Target: a bacterial DUF3224 domain-containing protein.

Target sequence: MSVRTMAILTIFCLSTWLTASAESGKETNMNTAQSQTEPRTRAKAKITVQNSEAKPYDQTVSPALVEIRLSETFTGGIDGESPVRALQVLRDDKSACLVSAQRFSGKLGGRQGTFVLQGSETVENGKIKATWFVIPGSGTSDLSGLRGEGGFDGDFGKGSDGWLDYWFE

Starting minibinder sequence: SSDSPKVLAVIAVDGIMIVIKRNDDDPDLIDIIADGGVVTIPADDFDYVKNTKYDDDDNIVYVYVIDKDGNEKEYKVYLDDN

Computed backbone of the complex, before any changes:
Amino acid sequence: MSVRTMAILTIFCLSTWLTASAESGKETNMNTAQSQTEPRTRAKAKITVQNSEAKPYDQTVSPALVEIRLSETFTGGIDGESPVRALQVLRDDKSACLVSAQRFSGKLGGRQGTFVLQGSETVENGKIKATWFVIPGSGTSDLSGLRGEGGFDGDFGKGSDGWLDYWFE
Amino acid sequence: SSDSPKVLAVIAVDGIMIVIKRNDDDPDLIDIIADGGVVTIPADDFDYVKNTKYDDDDNIVYVYVIDKDGNEKEYKVYLDDN
Repeated sequence: MSVRTMAILTIFCLSTWLTASAESGKETNMNTAQSQTEPRTRAKAKITVQNSEAKPYDQTVSPALVEIRLSETFTGGIDGESPVRALQVLRDDKSACLVSAQRFSGKLGGRQGTFVLQGSETVENGKIKATWFVIPGSGTSDLSGLRGEGGFDGDFGKGSDGWLDYWFE
Repeated sequence: SSDSPKVLAVIAVDGIMIVIKRNDDDPDLIDIIADGGVVTIPADDFDYVKNTKYDDDDNIVYVYVIDKDGNEKEYKVYLDDN
């Protein structure tokens, strides 16, 4: 059983992944006993965005809060479609932080099914960066038992390069 | 803290970033900006973005907005590559 006590930390939109910060620790010869390190396969995709709806719900002061709906098309080792809903914190310098949830439908590594990704995104200086993970228990059909984590990045407004490191329970 | 937001939406369609913001010179106007193209509209004609599309053949971004009366309006942003 691994113990990682990162919980307190980081709901902040800076996408601070404090977790790994200073485990300068001990290397050890334990069985890499964290979650019993599962072999992981990396799938990659180009991601393009369609059908964008942006509906502000709080413009009383900056930053604005905006509800986003859009669809994504994945091409590559992740191949399919994914409607997305996101909440955006939008600043006047055009930077933003978002949280998102989306159901992917299609193929992952040749396996047909669906799964849900939860994401966290930042837009800064014309670039978008994100982390996401497969919500445990969300995989269907040939993707039953799917776990995974990854992200995407790219120049905002141009397609993104995404990846998912995945395994099955 | 700042007053009302000046940037109202930042979205993407087909690899094109679309920015909707209050005009720098006239706060009663809104700019719809895509890849070097700009359409300026009255602020009352914009409440939120309903949808966007990109026409690759004619190099036009279509922005469908809901105005403050709840009516849908279509704006064409001609992208600049000439």

All structures and effects on binding described here were predicted by computation, not measured.

## Mutant 1: P5L+K6R

P5L+K6R scored below the starting design, which remained the reference. Binder loop residue P5 had rested against target Q59, V61 and A64, while the backbone at K6 hydrogen-bonded to target D92. The mutant could not be placed reliably. Losing the rigid proline may have loosened the loop, but neither swap was tested alone.

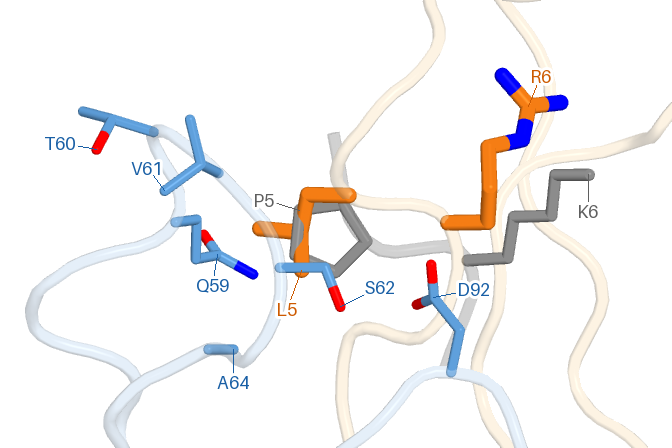
P5L+K6R near target Q59, V61, A64 and D92, with old side chains gray, new ones orange and target residues blue. Dashes in these pictures mark polar contacts in a single prediction; a bond that most other predictions lack is treated as absent in the text.

## Mutant 2: D3F

D3F left computed binding essentially unchanged and was not retained. This binder loop position kept its backbone-to-backbone hydrogen bond with target S62, although a further bond to that serine disappeared. The aspartate side chain therefore seemed dispensable.

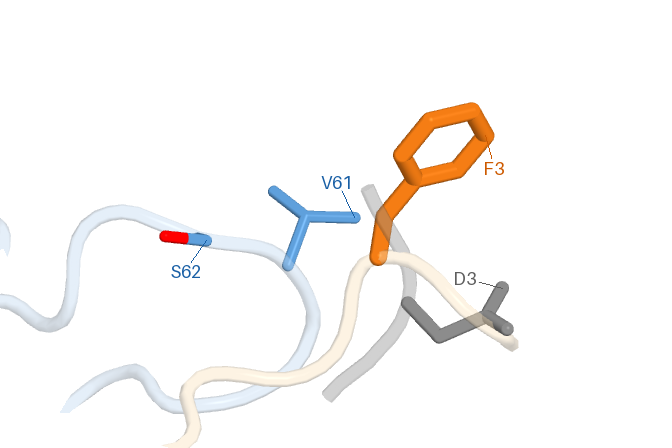
D3F beside target V61 and S62.

## Mutant 3: S2D

The predicted effect of S2D was neutral, so the reference stood. Neither serine nor aspartate made lasting contact with the target from the binder's N-terminal loop, which probably explains why the added charge mattered little.

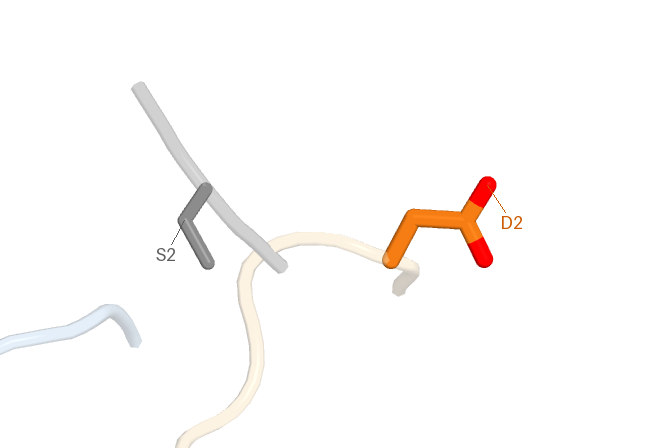
S2D, with the old binder overlaid on the new pose and no target residue close enough to draw.

## Mutant 4: L8H

L8H scored level with the reference and was set aside. Leucine in the binder's first strand had only grazed target P56, Q59, V66 and L90. Histidine offered a polar ring that hydrogen-bonded to target Q59, perhaps merely replacing bonds to water.

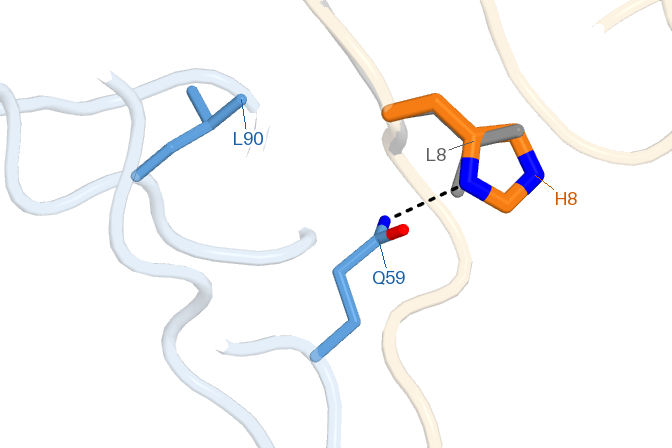
L8H with target Q59 and L90.

## Mutant 5: A9E

A9E was predicted to destabilize the complex and was dropped. The alanine, in the binder's first strand, had lightly brushed target A54 and L90, and glutamate gave no dependable binding arrangement. A longer, charged side chain probably suited these nonpolar neighbors poorly.

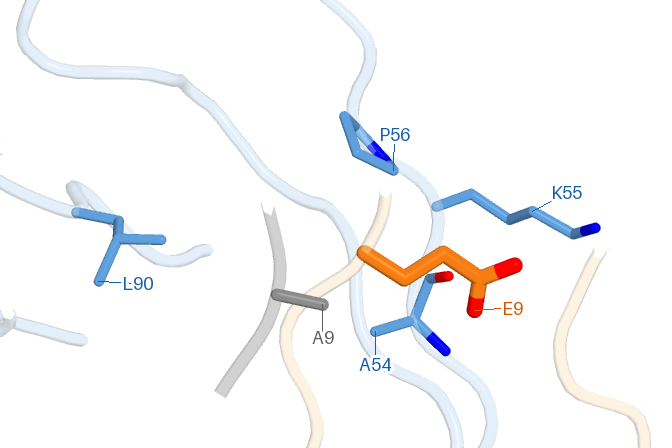
A9E near target A54, K55, P56 and L90.

## Mutant 6: G15D

Computed binding went up with G15D, which became the reference. This binder loop position kept its backbone pairing with target G157 and added contact with target G159, suggesting that a side chain could use space glycine left empty. Elsewhere, the backbone of binder V10 gained a hydrogen bond to target Q88, and binder T52 gained one to the backbone of target S52. Binder V10 also lost contact with target F156.

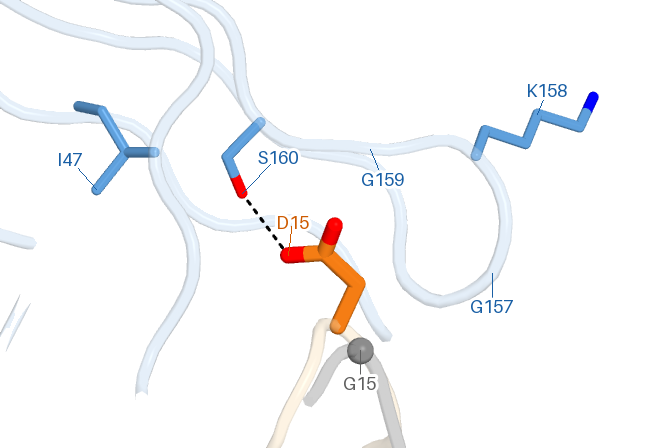
G15D beside target I47 and G157 through S160.

## Mutant 7: I11Y

I11Y scored far below the G15D reference and was discarded. Isoleucine in the binder's first strand had lain against target S52. With tyrosine, the binder's placement became uncertain, possibly because the larger ring did not fit between the chains.

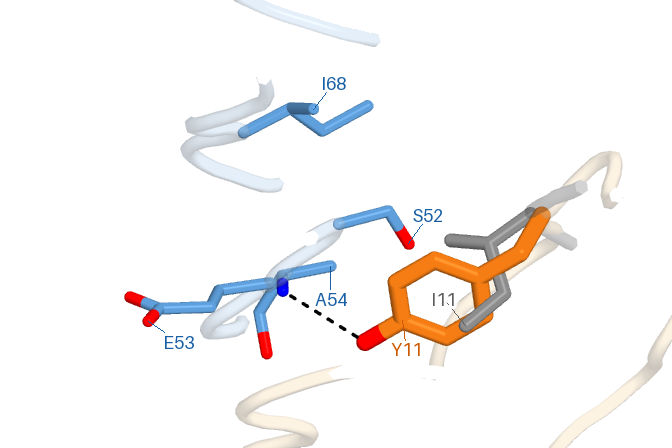
I11Y near target S52, E53, A54 and I68.

## Mutant 8: Y48W

Y48W was predicted to stabilize the complex greatly and joined G15D in the reference. Tyrosine in the binder's fifth strand had leaned on target K55, whereas tryptophan reached both E53 and K55. Its broader ring plausibly covered more of the hydrocarbon stems of these charged side chains.

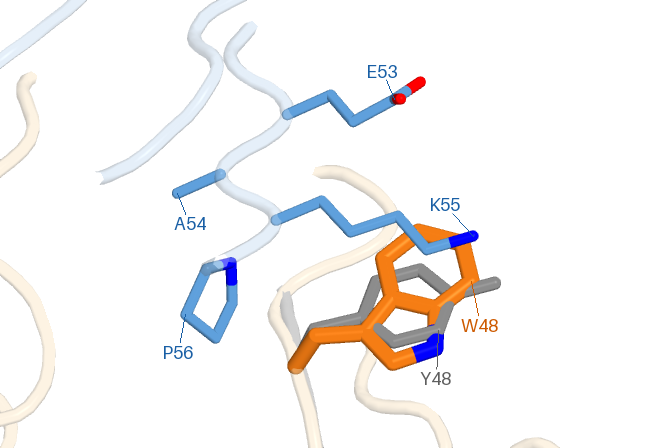
Y48W alongside target E53 through P56.

## Mutant 9: D14I

D14I had a negative predicted effect and was not kept. Both residues in this binder loop formed the same backbone-to-backbone hydrogen bond with target V49, so the contacts did not explain the decline.

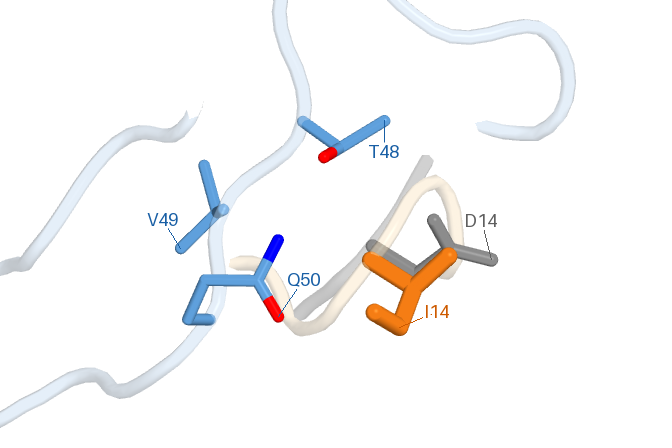
D14I with target T48, V49 and Q50.

## Mutant 10: V49Q

With V49Q, computed binding went down sharply, and the reference was retained. Valine in the binder's fifth strand had both touched target A54 and paired with its backbone. Glutamine kept that pairing, contacted target E53 and added hydrogen bonds to the backbone of target S52 and A54. However, binder W48 lost contact with target E53, and binder T52 lost its bond to target S52. The new interactions apparently displaced more useful ones.

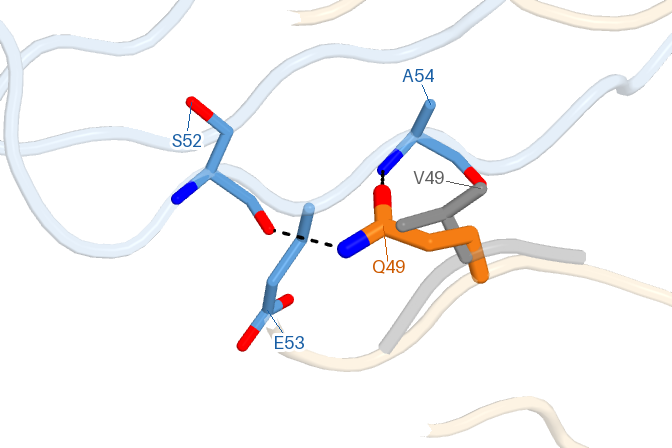
V49Q beside target S52, E53 and A54.

## Mutant 11: K6V+V49T

K6V+V49T had a strongly negative predicted effect and was rejected. In the reference, the backbone of binder K6 bonded to target D92, and binder V49 sat against target A54. No trustworthy complex emerged for the mutant. Branched valine may have strained the loop, or threonine's hydroxyl may have disturbed a nonpolar contact, but these effects could not be separated.

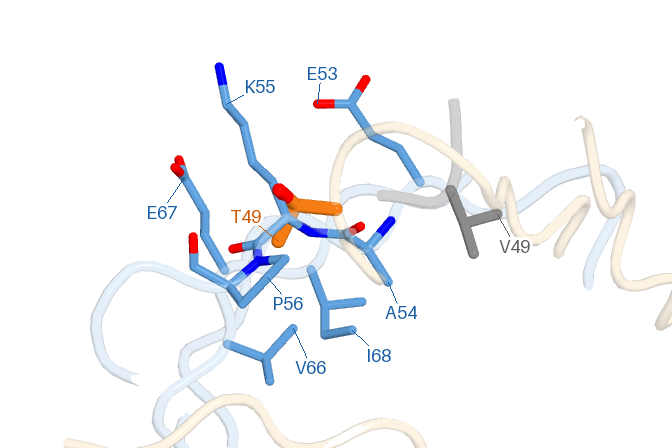
V49T, overlaid on the earlier design's pose, near target E53, A54, V66 and I68.

## Mutant 12: V7I

V7I was predicted to destabilize the complex severely, so valine stayed. It had nestled against target L90, D92 and K94 from the binder's N-terminal loop, with a backbone hydrogen bond to D92. The mutant could not be positioned with confidence, suggesting little room for even one extra carbon.

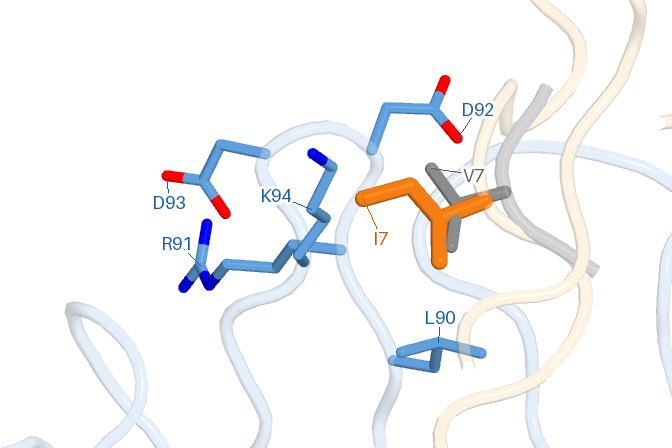
V7I, overlaid on the earlier design's pose, with target L90 through K94.

## Mutant 13: K6N

K6N made no appreciable difference to computed binding and was not adopted. Asparagine preserved the hydrogen bond from the binder's loop backbone to target D92. Lysine's positive charge thus appeared unnecessary, despite the nearby acid.

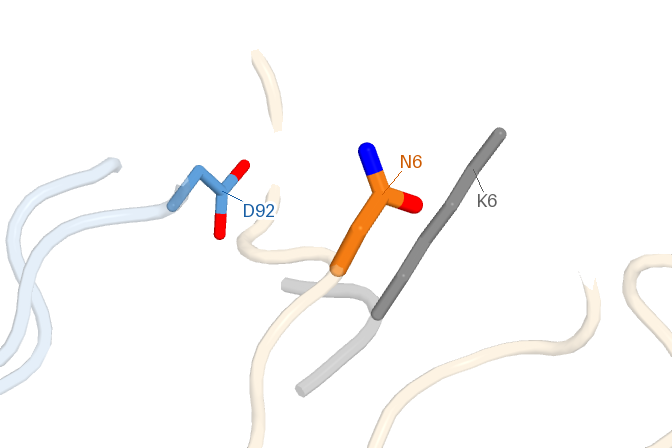
K6N beside target D92.

## Mutant 14: K6S

K6S scored below the reference and was dropped. Serine kept the loop's backbone bond to target D92 and added a side-chain hydrogen bond to the same residue. These contacts left the lower ranking unexplained.

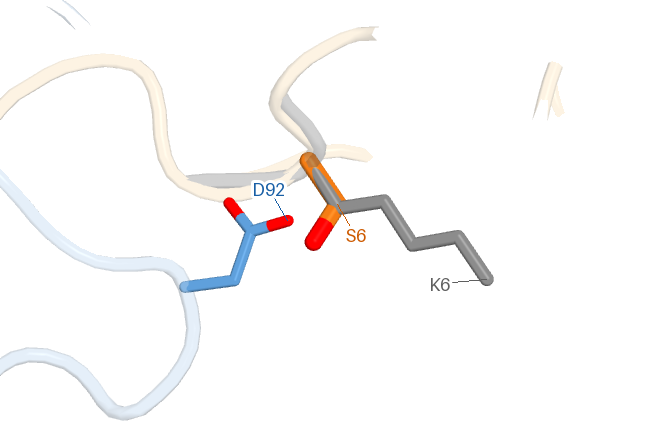
K6S with target D92.

## Mutant 15: K6H

For K6H the predicted effect was neutral, and lysine remained. Histidine also maintained the backbone bond to target D92. This binder position seemed to act mainly through its backbone, although the serine result showed that side chains were not freely interchangeable.

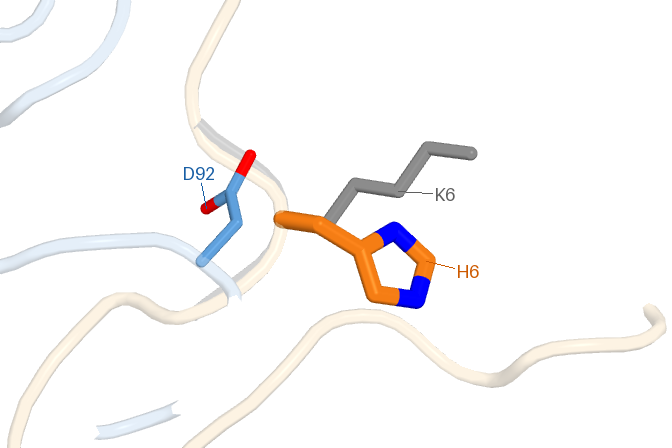
K6H next to target D92.

## Mutant 16: A12Y

Computed binding dropped steeply with A12Y, which was not carried forward. Alanine in the binder's first strand had made a backbone hydrogen bond to target S52. Tyrosine lost it and lay against target F156, while binder I11 gained contact with target A54. Binder V10, V49 and T52 lost contacts with target Q88, A54 and S52, respectively. The bulky ring probably shifted the surrounding interface.

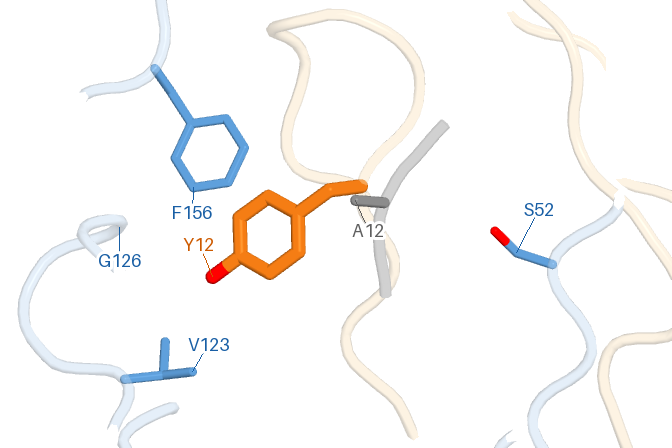
A12Y among target S52, V123, G126 and F156.

## Mutant 17: V10L+D15W

V10L+D15W scored above the reference and replaced it. In the binder's first strand, leucine kept the backbone bond to target Q88 and contact with target L90, while exchanging target K94 for the nonpolar V123. In the loop, tryptophan gave up aspartate's hydrogen bonds to the backbone of target K158 and G159. It still paired with target G157 and spread across target I47, T48, G159 and S160. Broader nonpolar contact may explain the gain, though neither swap could be credited separately.

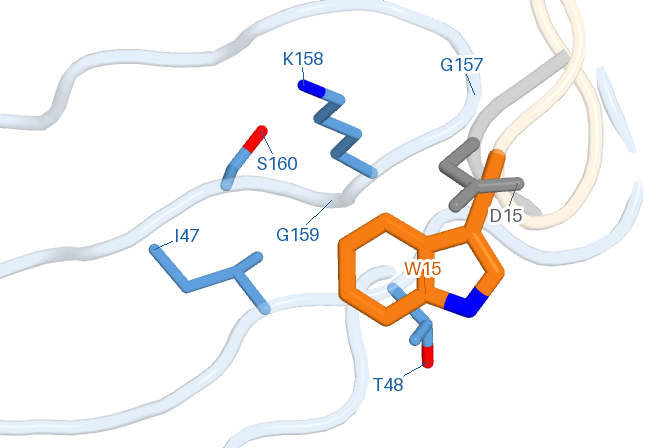
D15W with target I47, T48 and G157 through S160.

## Mutant 18: L8Y

L8Y scored about the same as the new reference and was not kept. Like leucine, tyrosine in the binder's first strand only skimmed target Q59 and L90. Binder K6 gained contact with target D92, without evident benefit.

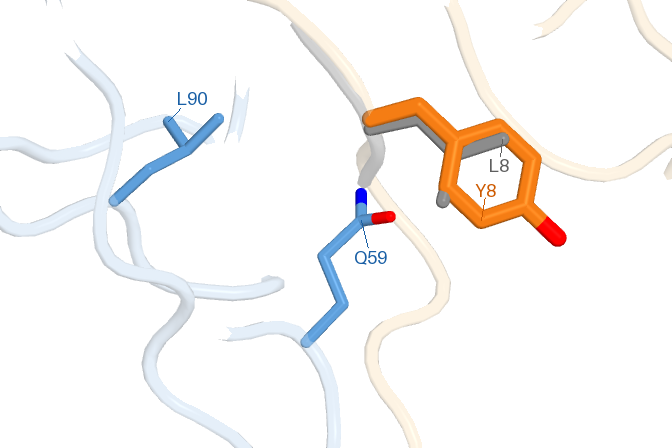
L8Y near target Q59 and L90.

## Final design and target preferences

Mutant 17 ranked highest and scored far above the starting design, from which it differed by V10L+G15W+Y48W.

Final sequence: SSDSPKVLALIAVDWIMIVIKRNDDDPDLIDIIADGGVVTIPADDFDWVKNTKYDDDDNIVYVYVIDKDGNEKEYKVYLDDN

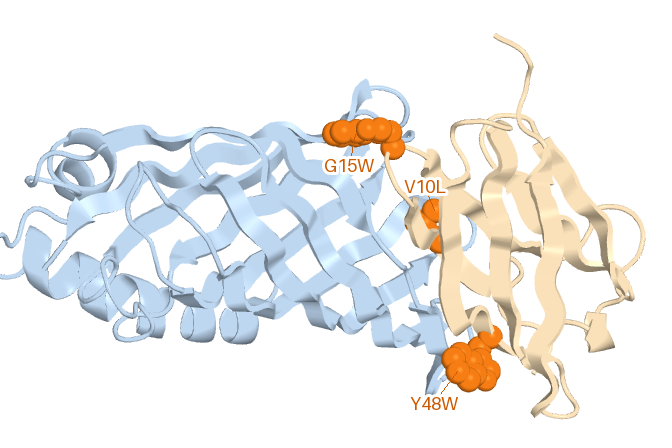
The final complex, with the target pale blue, the binder pale orange and the V10L+G15W+Y48W side chains as orange spheres.

The predictions favored a binder anchored by backbone hydrogen bonds. These joined binder position 3 to target S62, 6 and 7 to D92, 10 to Q88, 12 and 52 to S52, 14 to V49, 15 to G157, and 49 to A54.

On that framework, the clearest preference was for tryptophan at binder position 48, over target E53 and K55. Leucine at 10 and tryptophan at 15 were favored as a pair, and aspartate was preferred to isoleucine at 14. Binder P5, M17 and V19 supplied further nonpolar contact, while positions 2, 3 and 8 tolerated the swaps tried, and 6 accepted asparagine or histidine but fared worse with serine.

The predictions also favored keeping the aliphatic binder residues V7, A9, I11, A12 and V49. They argued against the larger or more polar replacements tried there, even those that added hydrogen bonds or aromatic contact.